Designing a nanobody against a bacterial WbuC cupin protein

An arginine on a helical stretch of the target marks this site, offering a positive charge at its tip and a long stem for other side chains to lie against. The target is a bacterial cupin fold metalloprotein, a WbuC cupin domain-containing protein, and the binder is a 115-residue nanobody.

Target sequence: MIKVRKENDEVLYPEDDLVLVSAQDLDELKRRASLNPRRRIRLCAHRSPDDRLHEMVIVHMRECYVRPHKHLDKAESMLILEGEVDVVLFHEDGSLRQIIQMGAPGTGKIFYQRLSSSVYHCLLIRTEFLVFNEVIEGPFIRDNTVFPAWAPVEDAPAEFRARIDALIQSKEQ

Starting nanobody: QLQLVESGGGLVQAGGSMRLSCAASRNTANIEMGWHRQAPGKQRELVAKIAGDRIKYADSVKGRFTISRDNTKNTVYLQMNSLKVEDTAVYYCAAVEYYTFEEYWGQGTQVTVSS

Folding the sequences together gives this model.
């Protein structure tokens, strides 16, 4: 494992200026994600939340709930390194806008996206592990992440997830 | 996890001053820290918050209250000047983690402003 400072169980920062990530590092991140109650972890390549460029290697497991949210005044990108995910885009009222089926390059699915506008979205992880690189503008400003009233605040409410899955299935047919 | 312990509350005369402290169980340099208050029969409201170099105050306290932190002591302060009877409330220290948005709350400290 590269040398890291543990901010908490889900957030790691590098100790070195040169950040190198290997497959062995990804295996360790998966092991830690499996032990976390929310089944996720991120390795930040940037040194602090105040940095102007945030780059993170993120592991989410299938049961991880990514609450619908949008970012104000920031562009973000997502590059899939391993696994598959459905990225669900919503209109402001919570109705389904678009489903983007993504996966690592070897799957033949879309493996990269960049979003520069404020659109509500969430992730539905389809494989045991999802590993991706996220790039987003810094500094981190909490008020610039907006959660809609129609999105449950609790992790993975079964009712909400089942409803979204059903909508996705009906659209795929 | 993160424990927050408030101190410094009590009884004070209107026009007086009081300083609240919030001791955190670990380093909070990369955490949004803040003070909220709840008067009897009212909803809890934001008083002040600090994240990195950014500070925000509720309009009702701007110019009278000052939030600050001492990262060497893992402590956040709320200096309250020119206190009014309507400032009477239970004051809560709160922390919100970056990226995960996990929230932590203290047990609260009573501030009573008498006329």
């Amino acid at each position: 494992m590269i040398k890291v400072r543990k901010e908490n169980d889900e957030v790691l920062y590098p100790e070195d200026d040169l950040v190198l990530v290997s497959a062995q590092d990804l295996d360790e991140l998966k092991r830690r994600a499996s032990l976390n109650p929310r089944r996720r972890i991120r390795l930040c390549a940037h040194r602090s939340p105040d940095d102007r460029l945030h780059e993170m290697v993120i592991v989410h497991m299938r049961e991880c709930y990514v609450r619908p949210h949008k970012h104000l005044d920031k562009a973000e990108s997502m590059l899939i390194l391993e696994g598959e995910v459905d990225v669900v885009l919503f209109h402001e009222d919570g109705s389904l806008r678009q489903i983007i089926q993504m996966g690592a390059p070897g799957t033949g699915k879309i493996f990269y996206q960049r979003l520069s506008s404020s659109v509500y979205h969430c992730l539905l992880i389809r494989t045991e592990f999802l590993v991706f690189n996220e790039v987003i503008e810094g500094p981190f400003i909490r008020d610039n992440t907006v959660f809609p009233a129609w999105a449950p605040v609790e992790d993975a409410p079964a009712e909400f997830r089942a409803r979204i899955d059903a909508l996705i299935q009906s659209k795929e047919q | 996890q993160l424990q927050l312990v408030e101190s410094g509350g009590g009884l004070v005369q209107a026009g007086g001053s009081m300083r609240l402290s919030c001791a955190a169980s670990r380093n909070t340099a990369n955490i949004e820290m803040g003070w909220h208050r709840q008067a009897p029969g009212k909803q809890r409201e934001l008083v002040a918050k600090i994240a990195g170099d950014r500070i925000k105050y509720a309009d009702s306290v701007k110019g009278r209250f000052t939030i600050s932190r001492d990262n060497t002591k893992n402590t956040v302060y709320l200096q309250m000047n020119s206190l009014k009877v309507e400032d009477t409330a239970v004051y809560y220290c709160a922390a919100v983690e970056y990226y995960t948005f996990e929230e932590y709350w203290g047990q609260g400290t009573q501030v009573t402003v008498s006329s």

All structures and binding effects here are computed predictions, and none comes from an experiment. Numbering runs sequentially along each chain and follows no antibody scheme.

At the start, the binder's E32, V96, F101 and E103 surround that arginine, R142. Binder Y99 lies among the target's strands, Y98 rests against target P49 and F140, and E102 pairs with target R38. Each mutant is made from, and compared with, the best design so far, which I call the template.

The first mutant combines R to N at position 54, F to Y at position 101 and E to D at position 103. Benchmarked against the template, it ranks lower for predicted binding. In CDR2, N54 gives up the arginine's hydrogen bond to the target's F140 backbone and its contact with I141. In CDR3, Y101 adds a hydrogen bond to target T145 and D103 keeps the salt bridge to R142, though binder E32 loses its own. No single swap can be blamed.

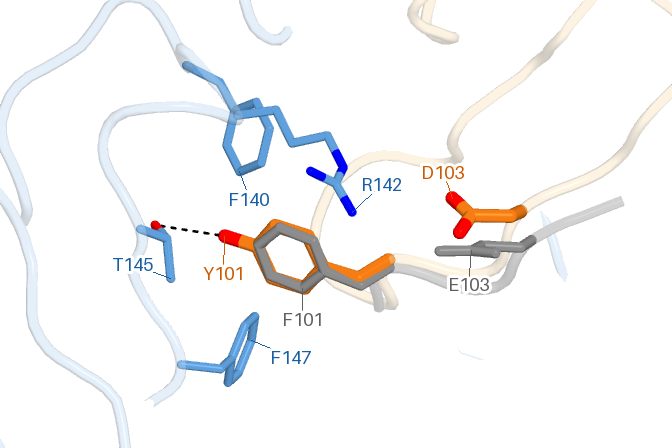
The swaps F to Y at position 101 and E to D at position 103, old side chains gray and new ones orange, with target F140, R142, T145 and F147 in blue. Here and below, any dashes link polar atoms that lie close in one sampled model; the text follows the consensus of the predictions, so the two can differ.

The predicted effect of Y to S at position 99 is strongly negative. This CDR3 tyrosine nestles among target V11, R42, H54, M56 and F140 and hydrogen bonds to H46 and H54. Serine is presumably too short to fill that space, and the mutant cannot be placed reliably on the target.

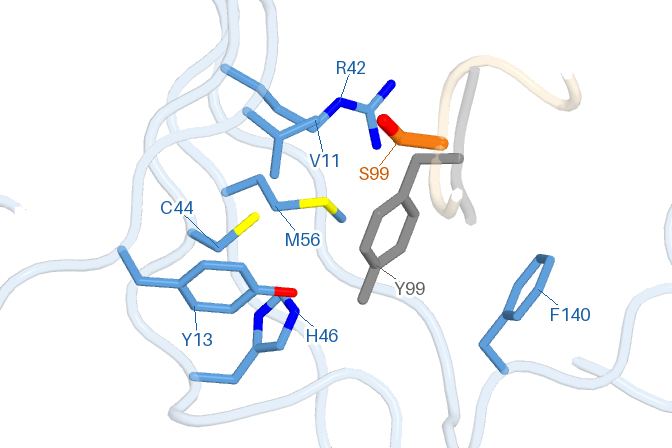
Y to S at position 99, with target V11, R42, H46, M56 and F140.

With R to I at position 54, the modelled affinity falls. Isoleucine has no side-chain donor for the target's F140 backbone, and although hydrophobic, it does not take over the contact with I141. The arginine's reach and polar tip seem useful here.

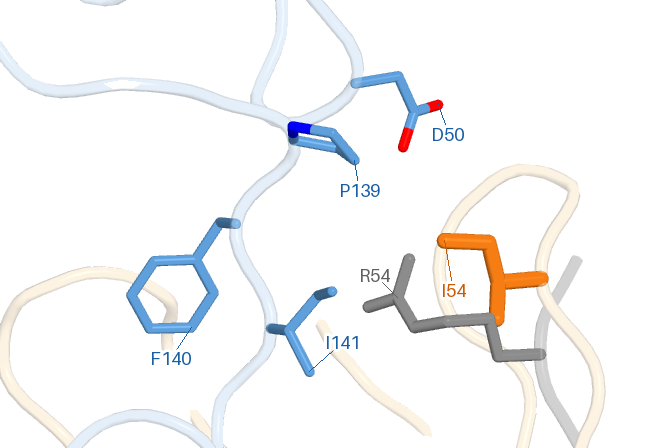
R to I at position 54, with target D50, P139, F140 and I141.

For E to Y at position 32, we'd expect binding to be much weaker than the template's. This CDR1 glutamate lies against target R142 and forms a salt bridge with it. The mutant has no dependable bound structure, so I cannot tell whether the lost charge or the added bulk matters more.

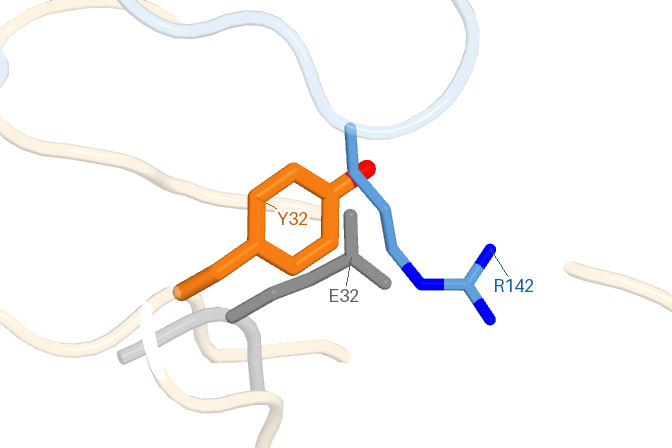
E to Y at position 32, with target R142.

The next mutant has R to M at position 54, Y to V at position 99 and E to Y at position 103, and its prediction comes out far worse than the template's. It replaces the side chains that bond to the target's F140 backbone, H46, H54 and R142, and no trustworthy binding arrangement emerges. Losing Y99 could be enough, judging from serine, but these swaps are not separated.

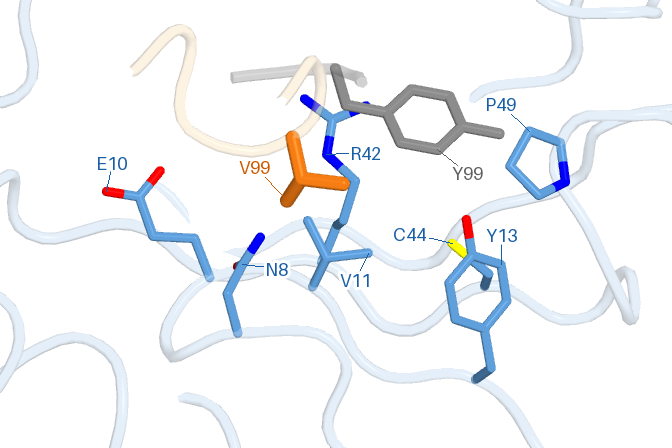
Y to V at position 99, laid onto the earlier design's pose, with target V11, Y13, R42 and C44.

Carrying G to Y at position 52, F to Y at position 101 and E to D at position 102, the binder forms a stronger predicted interaction than the template does. Where glycine made no lasting contact, Y52 in CDR2 leans on target P49 and D50. Y101 keeps the ring's contacts and adds a hydrogen bond to target T145, while D102 preserves the salt bridge to R38. The gain belongs to the set, and comes even though binder E32 lets go of R142. This mutant becomes the template.

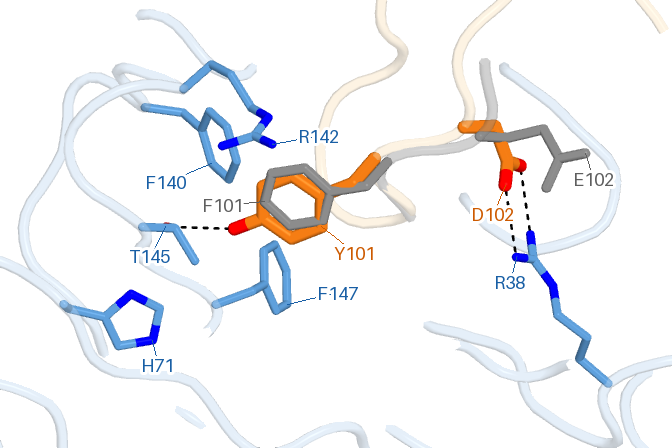
F to Y at position 101 and E to D at position 102, with target R38, F140, R142, T145 and F147.

Set against the new template, T to R at position 100 ranks lower for predicted binding. The CDR3 threonine simply touches target E10. Arginine adds a salt bridge there and a contact with N8, but also brings its charge near target R38. That repulsion may outweigh the new pairing.

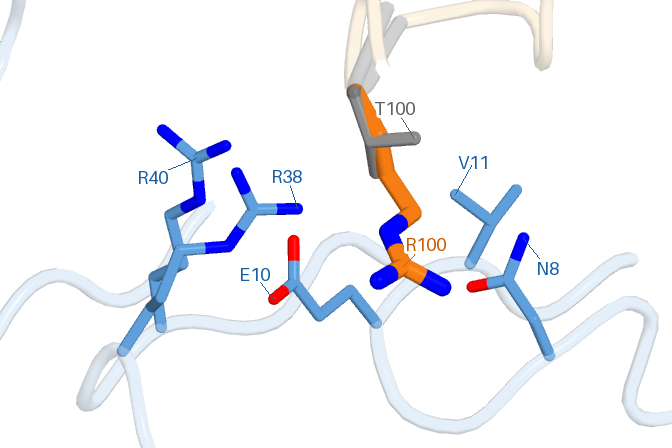
T to R at position 100, with target N8, E10 and R38.

The computed effect of V to I at position 96 is about neutral. Either side chain lies against target R142, and binder E97 loses some packing with target N8. The extra carbon appears to buy nothing, and the template keeps valine.

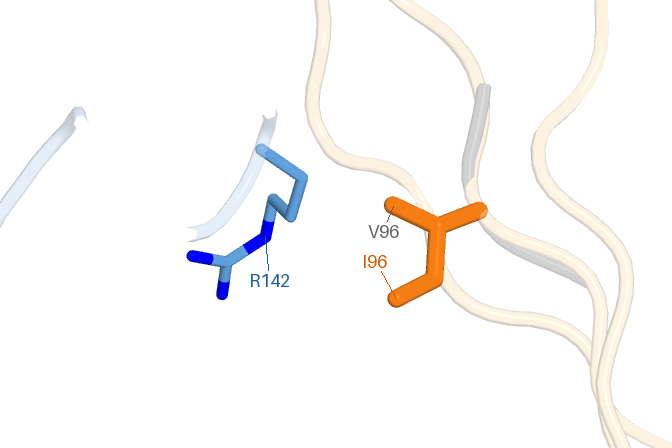
V to I at position 96, with target R142.

With Y to I at position 98, the predicted affinity rises. Isoleucine touches the same target residues, P49 and F140, but binder Y52 now hydrogen bonds to their backbones, while E97 loses packing with target N8. My reading is that a smaller side chain in CDR3 lets the CDR2 tyrosine settle against these loops. I98 is carried forward.

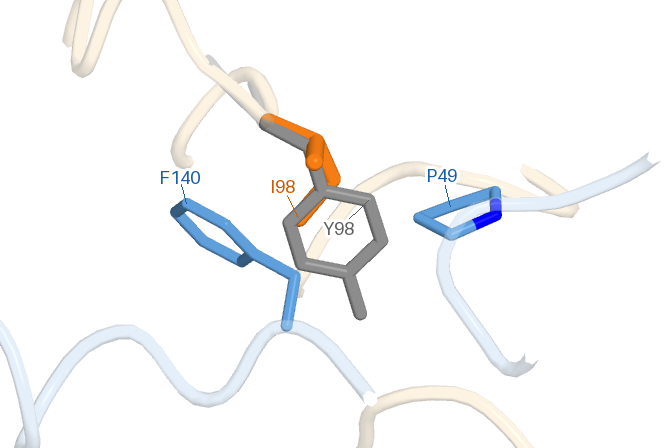
Y to I at position 98, with target P49 and F140.

For Y to R at position 99, we'd expect far weaker binding than the template's. Arginine still reaches target V11, R42 and M56 and bonds to H54, but it loses the H46 hydrogen bond and the packing against H54 and F140. Binder Y52 also loses its bond to the P49 backbone. Length seems a poor substitute for the ring, especially when it puts a positive charge beside target R42.

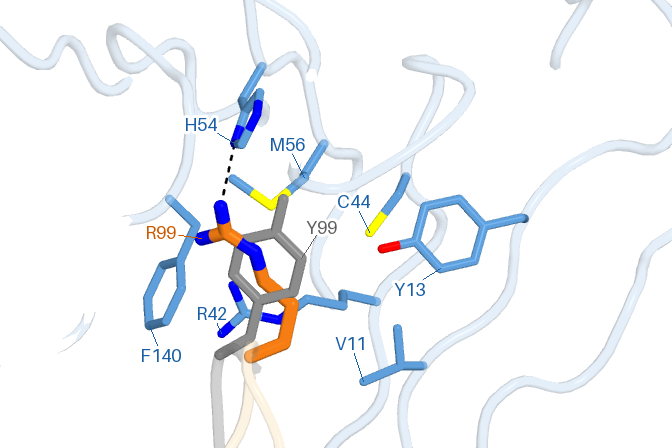
Y to R at position 99, with target V11, R42, H54, M56 and F140.

Swapping V to E at position 96 gives a better prediction than the template's. Glutamate still lies along target R142 and now forms a salt bridge with it too. Since the larger hydrophobic isoleucine made little difference, the complementary charge is the likely source of the gain. E96 joins the template.

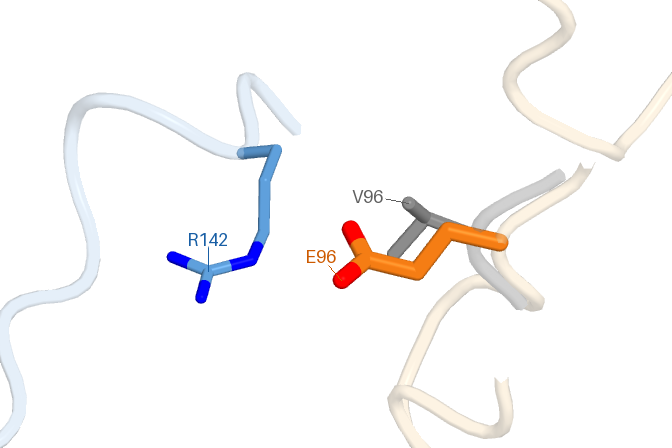
V to E at position 96, with target R142.

Carrying Y to E at position 52, the binder makes a weaker modelled interaction than the template. The hydrogen bonds to the target's P49 and F140 backbones go, as does the contact with the proline, and a carboxylate now sits against target D50. Binder R54 picks up a salt bridge to D50 and N30 a hydrogen bond to target E7, apparently without making up the loss.

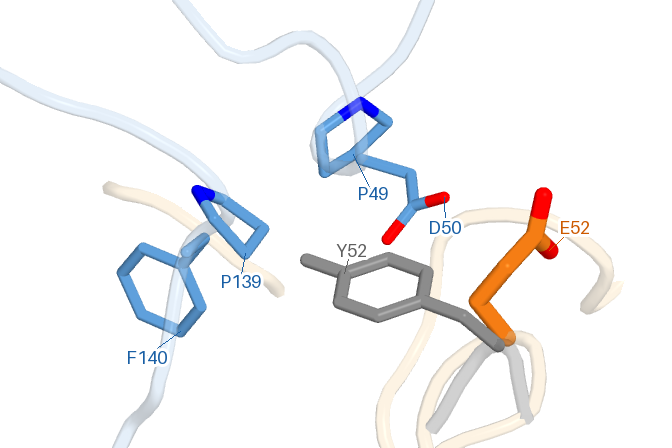
Y to E at position 52, with target P49, D50, P139 and F140.

Compared with the template, E to Q at position 97 ranks lower for predicted binding. The amide removes a negative charge close to target E7, which sounds helpful, but it loses the hydrogen bond to target N8 while staying in contact. That bond may be worth more than the repulsion costs.

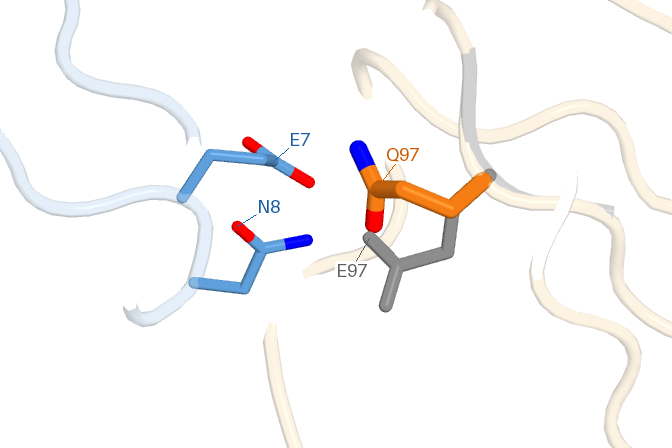
E to Q at position 97, with target E7 and N8.

The modelled effect of Y to T at position 99 is strongly negative. As with serine, no reliable complex emerges. A hydroxyl alone is apparently insufficient without the ring that carries it toward target H46 and H54 and covers V11, M56 and F140.

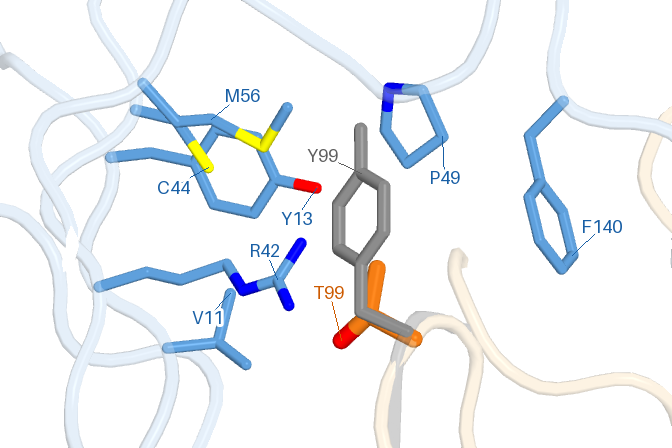
Y to T at position 99, with target V11, R42, M56 and F140.

With D to E at position 102, the computed affinity falls. This reversal isolates one of the earlier combined swaps. Either acid pairs with target R38, but the longer glutamate also approaches target E10. Binder Y99 gains a contact with target P49 and T100 a backbone hydrogen bond to R38, yet the like charges probably tip the balance toward aspartate.

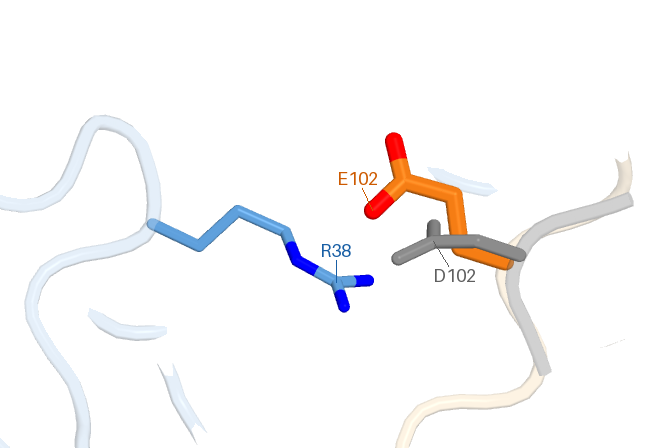
D to E at position 102, with target R38.

For I to W at position 98, we'd expect binding far weaker than the template's. Tryptophan still touches target P49 and F140, but binder Y52 loses its hydrogen bonds to their backbones, and binder R26 its salt bridge to target E7. New contacts from binder R54 to target D50, P139 and F140 do not compensate. Like the original tyrosine, a big ring here seems to keep Y52 from settling.

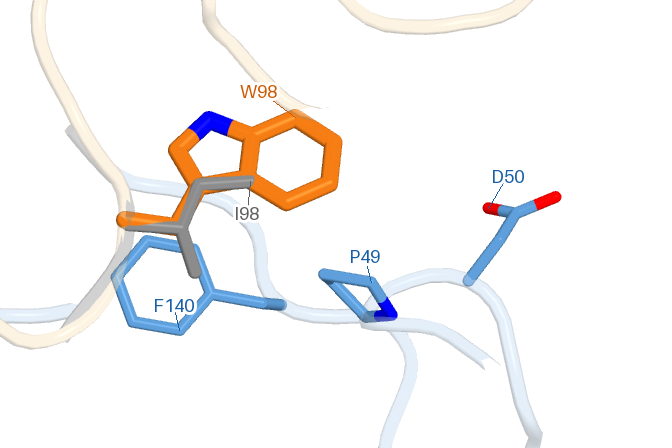
I to W at position 98, with target P49, D50 and F140.

The mutant with Y to I at position 101 comes out worse than the template in the prediction. Isoleucine keeps contact with target F140, R142 and F147 but neither touches nor hydrogen bonds to T145. This patch appears to reward the tyrosine's reach as well as its hydrophobic surface.

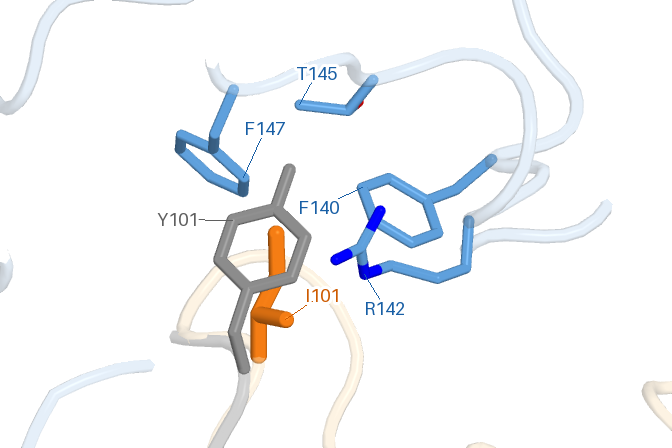
Y to I at position 101, with target F140, R142, T145 and F147.

Carrying Y to G at position 52, E to V at position 96 and D to L at position 102, the binder forms a much weaker predicted interaction than the template. G52 only grazes target D50, V96 hardly reaches R142, and L102 touches R38 without a charge to pair with it. Binder E32 returns to R142 and R54 pairs with D50, while R26 loses its salt bridge to target E7. The result fits the single swaps at these positions, though each share is unknown.

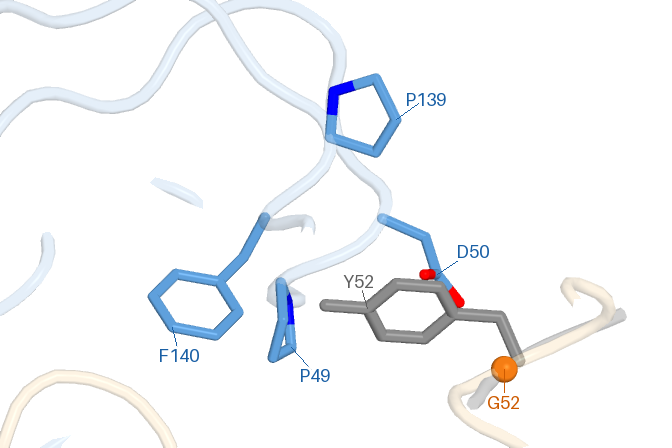
Y to G at position 52, with target P49, D50, P139 and F140.

The best design overall is therefore the template that took up E96: QLQLVESGGGLVQAGGSMRLSCAASRNTANIEMGWHRQAPGKQRELVAKIAYDRIKYADSVKGRFTISRDNTKNTVYLQMNSLKVEDTAVYYCAAEEIYTYDEYWGQGTQVTVSS

It differs from the start by Y52, E96, I98, Y101 and D102, and is predicted to bind far better, with a confidently modelled interface.

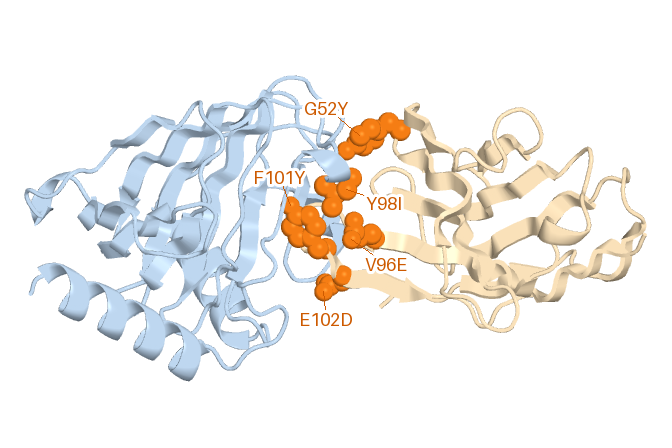
The whole final complex, target pale blue and binder pale orange, with side chains that differ from the start as orange spheres.

The predictions favor an interface carried by CDR3 and anchored by tyrosine at position 99, where small residues and arginine all fare far worse. They favor acids facing the target's arginines, with glutamate at 96 for R142 and the shorter aspartate at 102 for R38. Position 101 prefers tyrosine to isoleucine, though its advantage over phenylalanine is never isolated. A compact hydrophobic residue at 98 works with tyrosine at 52 to hold target P49 and F140. Glutamate at 97 is worth keeping, as are E32 and R54 on the evidence of the starting design. What they disfavor is a bulky ring at 98 and new charges that land beside their own kind, as with arginine at 99 or 100 and glutamate at 52 or 102.